Side-chain edits in a minibinder designed against TusB

The target was protein TusB from Escherichia coli O157:H7, with the sequence: MLHTLHRSPWLTDFAALLRLLSEGDELLLLQDGVTAAVDGNRYLESLRNAPIKVYALNEDLIARGLTGQISNDIIPIDYTDFVRLTVKHSGQMAW

The starting design was a 66-residue minibinder with the sequence: QNNKKKISPKEFIRLMEELLRELREMKKKGKSKEELMKVVKKYREKVEGQPKFVEIFDMIISSFLQ

Predicted complex (target, then binder):
Amino acid sequence: MLHTLHRSPWLTDFAALLRLLSEGDELLLLQDGVTAAVDGNRYLESLRNAPIKVYALNEDLIARGLTGQISNDIIPIDYTDFVRLTVKHSGQMAW
Amino acid sequence: QNNKKKISPKEFIRLMEELLRELREMKKKGKSKEELMKVVKKYREKVEGQPKFVEIFDMIISSFLQ
């Protein structure tokens, strides 16, 4: 399952998101959801302990001036990678 | 034409990469949203009939043109 976070994590039921993550799932941060990638925030610790990779769309990071503030645990990707990620998974869930 | 023909996942990835490249160049040239949407509609026709690919297409393009 590919999970996509479109809103800031404090506006989303982040605990529900974490409960639904399974091994083999991946998380893509989009739009305001890329704020979860900012180094030093409380949501990153929970993601680090999850058995999944976390990506952030680089264009959304640039648009918000966040590129220099991103945790090393978050993998910035472009739109080509976004396409490949969505094809990789049989389904997707938006948050 | 064969716009109802099912395409493979590899063909879909290449179609999306081509579309995104073209849209990026059009944005650099200052093309209008209406002009961009004409190109989007042309590409979207190639995946009509495959609901999974239509869903992915719409999600990615909505994100790209936000």
């Amino acid at each position: 399952m590919l999970h996509t976070l479109h809103r800031s994590p404090w506006l989303t039921d982040f605990a529900a998101l974490l409960r639904l993550l399974s091994e083999g799932d991946e998380l893509l941060l989009l739009q305001d959801g890329v704020t979860a990638a900012v180094d030093g925030n409380r949501y990153l610790e929970s993601l680090r302990n999850a058995p999944i990779k976390v990506y952030a769309l680089n264009e959304d990071l640039i648009a918000r001036g966040l590129t220099g503030q991103i945790s090393n645990d978050i993998i910035p990707i472009d739109y080509t990678d976004f396409v490949r990620l969505t094809v990789k998974h049989s389904g997707q869930m938006a948050w | 034409q064969n716009n109802k023909k099912k395409i493979s996942p590899k063909e879909f990835i290449r179609l999306m990469e081509e579309l995104l490249r073209e849209l990026r160049e059009m944005k650099k040239k200052g093309k209008s949203k209406e002009e961009l949407m004409k190109v989007v509609k042309k590409y979207r026709e190639k995946v009509e009939g495959q609901p999974k690919f239509v869903e992915i297409f719409d999600m990615i393009i909505s994100s790209f043109l936000q």

The site centered on a TusB helix carrying Tyr79, Thr80, Phe82, Val83, Arg84, Thr86 and Val87, with Leu30, Gln31, Glu59 and Gln92 nearby. The starting binder met this partly hydrophobic surface with Phe12, Ile13, Met16, Glu17 and Leu20 in helix 1, Lys52, Ile56, Met59, Ile60, Ser63 and Phe64 in helix 3, and the terminal Gln66. Each variant was made from, and compared with, the best design so far, called the reference. All structures and outcomes were predicted by computation, and none was measured in an experiment.

Changing binder Pro9 to Asp in helix 1 improved the modelled interface. The proline had only grazed target Val87, whereas the aspartate rested against it. Binder Ile56 also reached Val87, and binder Lys52 gained a hydrogen bond to that residue's backbone, suggesting that both helices sat more closely on this end of the site. This variant became the reference.

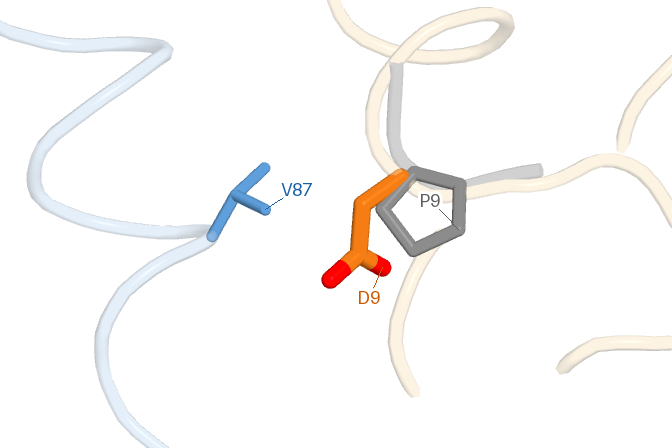
Binder Pro9 to Asp beside target Val87, with the old side chain in gray, the new one in orange and the target in blue. Here and below, any dashes link polar atoms that lie close in one sampled model; some don't hold up in repeat predictions, and the text doesn't count them.

Four binder edits, Glu17 to Asp and Lys28 to Ala in helix 1 with Met59 to Glu and Ser63 to Leu in helix 3, together ranked slightly higher. Leu63 gave up the serine's side-chain hydrogen bond to target Tyr79 but kept the backbone one, and extended its packing to the hydrophobic target residues Leu30 and Phe82. Binder Glu59 traded the methionine's packing against target Phe82, Thr86 and Gln92 for a hydrogen bond to Gln92. The shorter Asp17 lost a salt bridge to target Arg84 and hydrogen-bonded to target Thr80 instead, while position 28 stayed off the interface.

Elsewhere, binder Arg24 formed a salt bridge with target Glu59, binder Phe12 replaced Ile13 against target Val83, and binder Lys52 lost its hydrogen bonds to the target backbone. The small net gain could not be assigned to any one edit, and all four were carried forward.

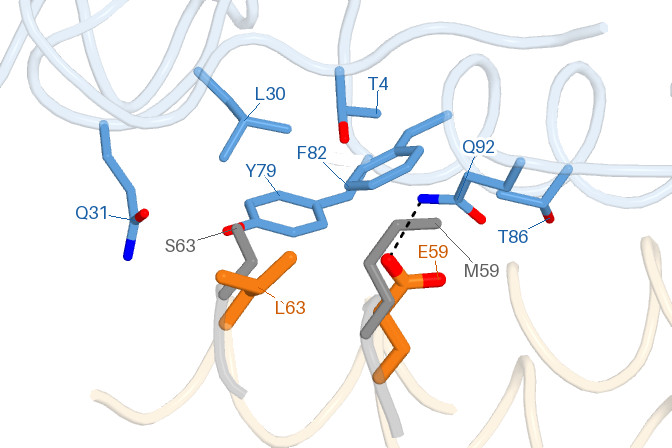
Binder Ser63 to Leu and Met59 to Glu, with target Leu30, Gln31, Tyr79, Phe82, Thr86 and Gln92.

The predicted effect of binder Lys52 to Val in helix 3 was negative. The lysine had brushed target Val87, and the valine made no lasting contact. Binder Ile13 also lost its contact with Val87, and binder Ile60 and Leu63 stopped packing against target Tyr79. Valine branches close to the backbone and suits helices less well than lysine, so it may have altered how helix 3 lay on the site. The reference kept Lys52.

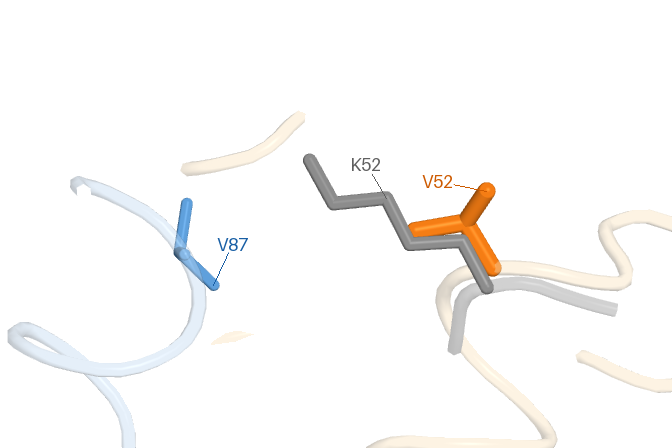
Binder Lys52 to Val, shown with target Val87.

A variant combining binder Glu59 to Met and Ile60 to Val, both in helix 3, ranked lower. Methionine recovered its packing against target Phe82, Thr86 and Gln92 in place of the hydrogen bond, and the smaller Val60 still touched target Tyr79, Phe82 and Val83. Binder Lys52 gained contacts with target Val87 as binder Ile13 lost its own. Binder Leu63 reached target His6 but lost both its packing and its backbone hydrogen bond with Tyr79, which may have outweighed the gains. Neither edit was kept.

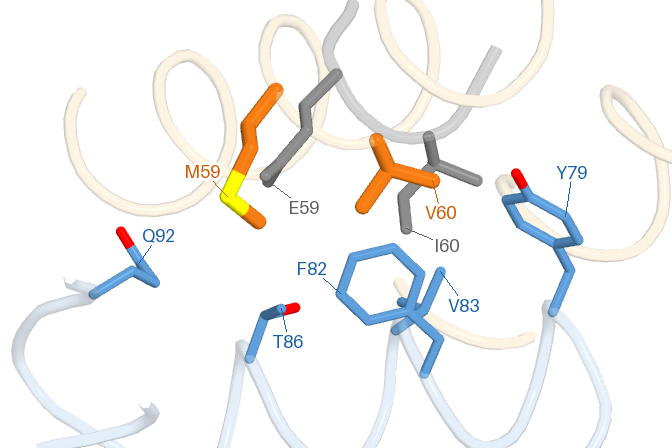
Binder Ile60 to Val and Glu59 to Met, with target Tyr79, Phe82, Val83, Thr86 and Gln92.

With binder Met16 to Val in helix 1 and Phe64 to His in helix 3, the modelled interface deteriorated sharply. Val16 still met target Val83, and His64 lay against target Tyr79 and made a backbone hydrogen bond to it. However, the links from binder Arg24 to target Glu59, binder Ile56 to target Val87 and binder Gln66 to target Gln31 were lost. A shorter side chain and a more polar ring probably covered the hydrophobic surface less well, although their effects were not separated. The reference was unchanged.

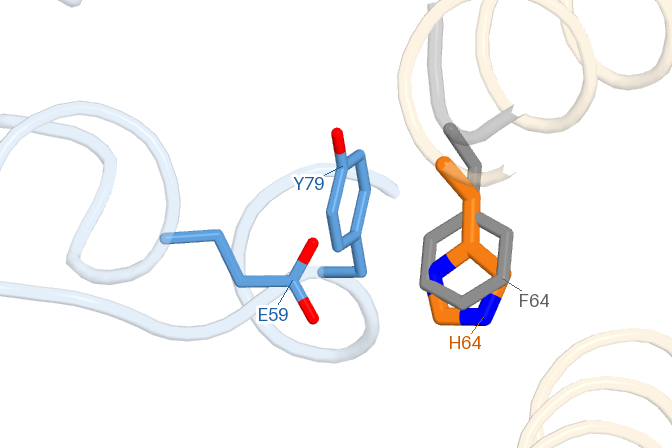
Binder Phe64 to His, with target Glu59 and Tyr79.

Binder Ile60 to His gave a far poorer predicted binder. The isoleucine had occupied the middle of the interface, against target Tyr79, Phe82 and Val83. Histidine kept the latter two contacts but left Tyr79 for target Thr86, to which it hydrogen-bonded. Binder Phe12 lost target Val83, and the hydrogen bonds from binder Glu59 to target Gln92 and from the binder Leu63 backbone to Tyr79 disappeared. The new bond apparently could not compensate for placing a polar ring among nonpolar groups, and Ile60 was retained.

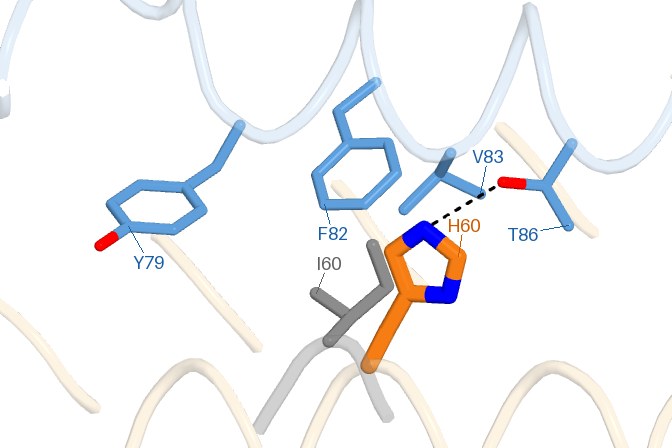
Binder Ile60 to His among target Tyr79, Phe82, Val83 and Thr86.

The combination of binder Arg24 to Lys in helix 1 with Lys52 to Val, Ile56 to Phe and Phe64 to Gly in helix 3 ranked far lower and was discarded. The binder could not be placed reliably, so its new contacts were uncertain. Glycine removed the ring that had covered target Tyr79 and tends to loosen helices, while phenylalanine added bulk where Ile56 had fitted against target Thr86 and Val87. Either could have contributed, and Lys52 to Val had already been unfavorable alone.

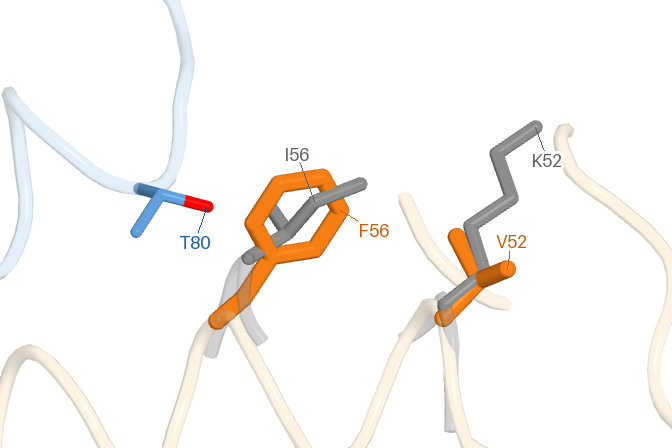
Binder Ile56 to Phe and Lys52 to Val with target Thr80, the reference overlaid on the variant's pose.

Binder Ile13 to Leu, Leu20 to Asp and Arg24 to Met in helix 1, together with Ile56 to Thr, were predicted to diminish binding greatly. No dependable arrangement of the complex emerged. Aspartate put a charge where leucine had touched target Tyr79, methionine could not form the salt bridge to target Glu59, and threonine offered less hydrophobic surface to target Thr86 and Val87. These were plausible costs, but none was isolated, and the edits were dropped.

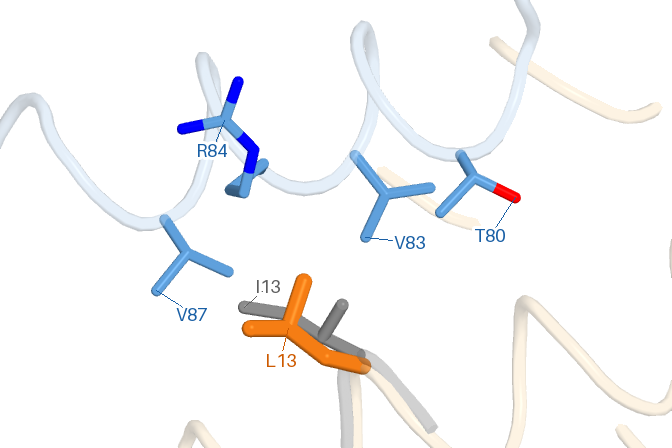
Binder Ile13 to Leu, with target Thr80, Val83, Arg84 and Val87.

Changing binder Leu63 to Tyr near the end of helix 3 left the ranking about the same. Tyrosine preserved the contacts with target Leu30, Tyr79 and Phe82, reached target His6 and Gln31, and hydrogen-bonded to His6. Binder Arg24 added packing against target Glu59, but binder Ile60 lost Tyr79 and binder Gln66 lost its hydrogen bond to Gln31. There appeared to be room for a ring, with the gains offset nearby. Leu63 stayed in the reference.

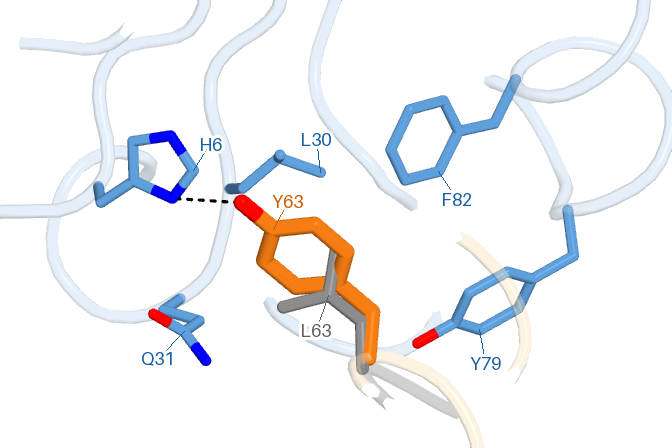
Binder Leu63 to Tyr, with target His6, Leu30, Gln31, Tyr79 and Phe82.

For binder Asp9 to Tyr, Lys52 to Met, Phe64 to Val and Gln66 to Leu together, the predicted effect was strongly negative. The binder's position became uncertain. In the reference, Asp9 and Lys52 had lain by target Val87, Phe64 against target Tyr79, and Gln66 in a hydrogen bond with target Gln31 that a leucine side chain cannot make. Both ends of the interface may therefore have been disturbed at once. None of the edits was retained.

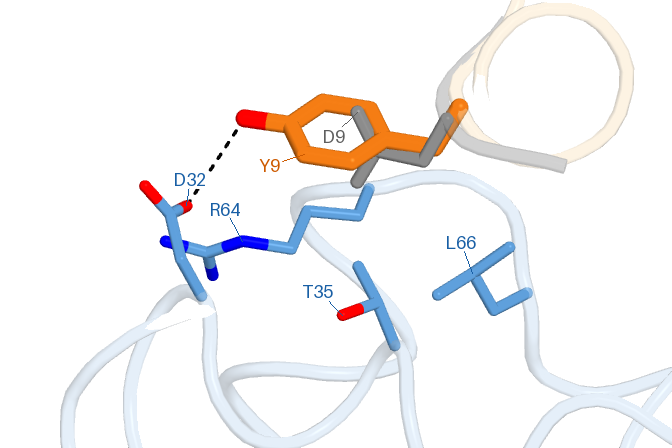
Binder Asp9 to Tyr with target Asp32, Thr35, Arg64 and Leu66, the reference overlaid on the variant's pose.

The variant with binder Asp17 to His in helix 1 ranked lower. Histidine touched and hydrogen-bonded to target Thr80, as aspartate had, and binder Lys52 gained a hydrogen bond to the backbone of target Val87, so the contacts did not explain the decline. One possibility was that a negative charge suited the neighborhood of target Arg84 even without a direct salt bridge. Asp17 was kept.

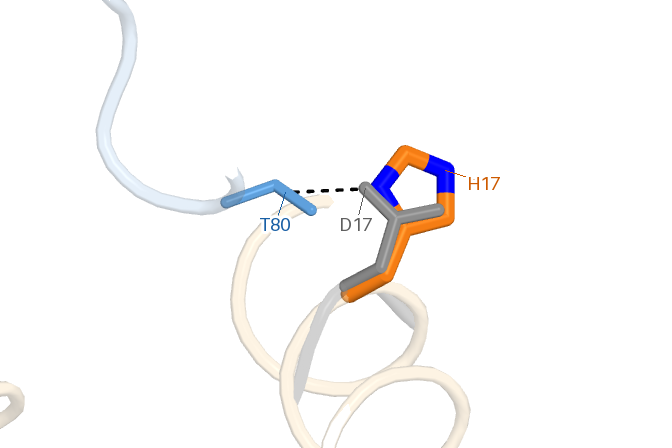
Binder Asp17 to His beside target Thr80.

Binder Ile13 to Glu in helix 1 made the modelled interface deteriorate severely. Glutamate still lay against target Arg84 and Val87 but formed no salt bridge with the arginine. Binder Ile56 lost Val87, and binder Arg24 lost its pairing with target Glu59. An unpaired charge beside the valine was probably a poor substitute for a hydrophobic side chain, and the reference retained Ile13.

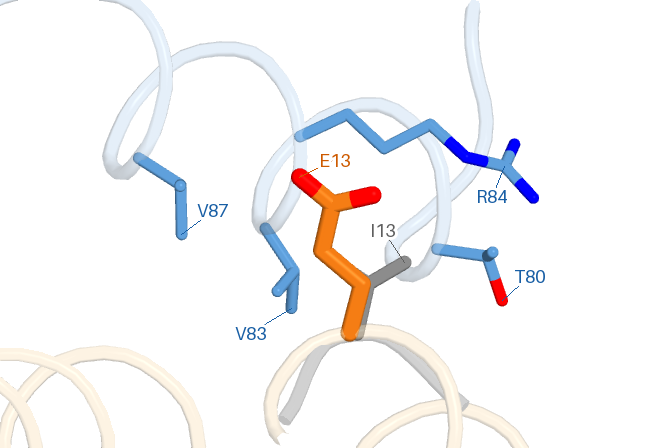
Binder Ile13 to Glu, with target Thr80, Val83, Arg84 and Val87.

Binder Leu20 to Phe in helix 1 and Lys46 to Gln in helix 2 were together predicted to boost binding slightly. Leucine had touched only target Tyr79, whereas the larger ring also covered target Thr80 and Val83. Packing was lost between binder Ile13 and target Val87 and between binder Leu63 and Tyr79. Position 46 had no lasting target contact before or after, making Phe20 the likelier contributor, although it was not tested alone. Both edits entered the reference.

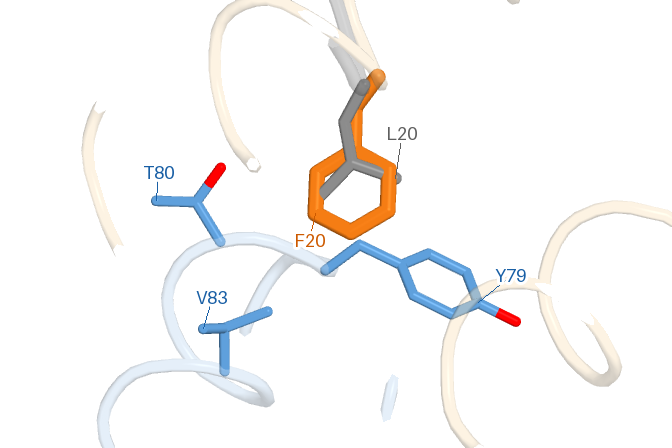
Binder Leu20 to Phe, with target Tyr79, Thr80 and Val83.

Repeated on this reference, binder Glu59 to Met and Ile60 to Val had a roughly neutral predicted effect. Met59 exchanged the hydrogen bond to target Gln92 for contact with target Phe82, and Val60 kept the isoleucine's partners. Binder Arg24 lost its salt bridge, while binder Lys52 bonded to the backbone of target Val87 and binder Leu63 reached target His6 and Gln31. This time the Leu63 backbone kept its hydrogen bond to target Tyr79, which may explain why the pair was better tolerated. The edits were not adopted.

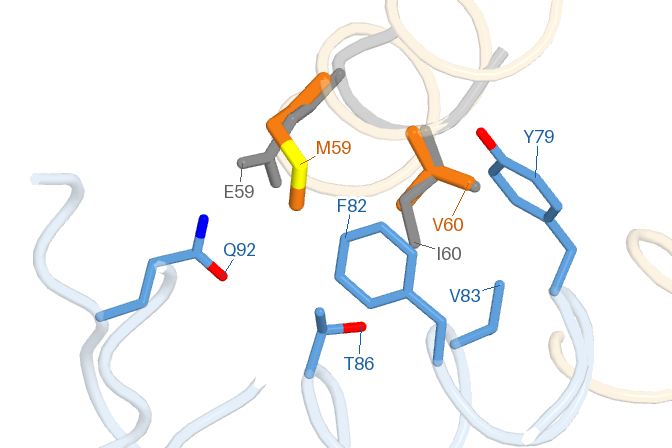
Binder Ile60 to Val and Glu59 to Met, with target Tyr79, Phe82, Val83, Thr86 and Gln92.

Changing binder Asp9 to Val produced a much poorer predicted binder. Aspartate had rested against target Val87, but the variant had no trustworthy placement from which to read contacts. Aspartate often stabilizes the first turn of a helix, where proline is also accommodated, so position 9 may have mattered more for the shape of helix 1 than for hydrophobic contact. Asp9 was retained.

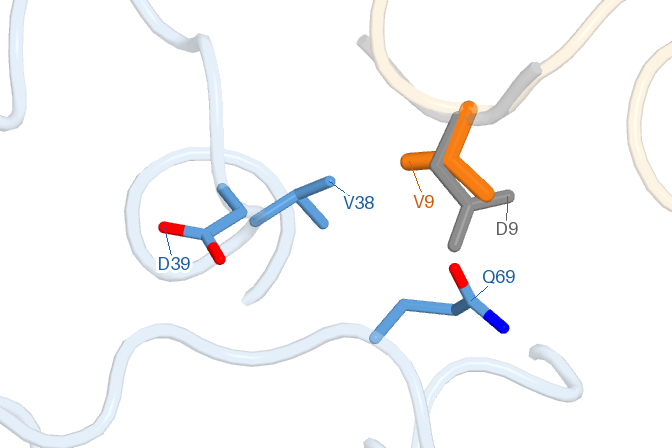
Binder Asp9 to Val with target Val38, Asp39 and Gln69, the reference overlaid on the variant's pose.

The best design overall carried Pro9 to Asp, Glu17 to Asp, Leu20 to Phe, Lys28 to Ala, Lys46 to Gln, Met59 to Glu and Ser63 to Leu. It ranked far higher than the start, and its interface was predicted with confidence. Its sequence was: QNNKKKISDKEFIRLMDELFRELREMKAKGKSKEELMKVVKKYREQVEGQPKFVEIFDEIISLFLQ

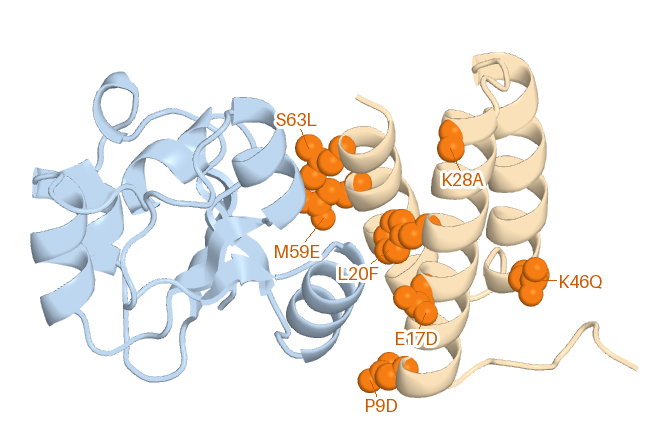
The whole final complex, with TusB in pale blue, the binder in pale orange and the side chains that differ from the start as orange spheres.

The predictions favored a binder that covered the TusB helix from Tyr79 to Val87 with hydrophobic side chains from two helices. Binder Ile60 sat centrally on target Tyr79, Phe82 and Val83. Binder Phe20, Leu63 and Phe64 surrounded the Tyr79 end, binder Met16 covered Val83, and binder Phe12, Ile13 and Ile56 held the end around target Arg84 and Val87. Binder position 63 accepted leucine or tyrosine, whereas valine at 60, paired with methionine at 59, was tolerated in only one of two backgrounds.

Around this core, the predictions favored aspartate at binder positions 9 and 17 and lysine over valine at 52. Binder Arg24, Glu59 and Gln66 supplied polar links to target Glu59, Gln92 and Gln31, respectively, although each link was absent from a variant that ranked about the same as its reference. The predictions disfavored glutamate at binder position 13, histidine at 17 or 60, valine at 9, and the combinations that made positions 16, 20, 56 or 64 smaller or more polar. An added hydrogen bond did not by itself make a better predicted binder.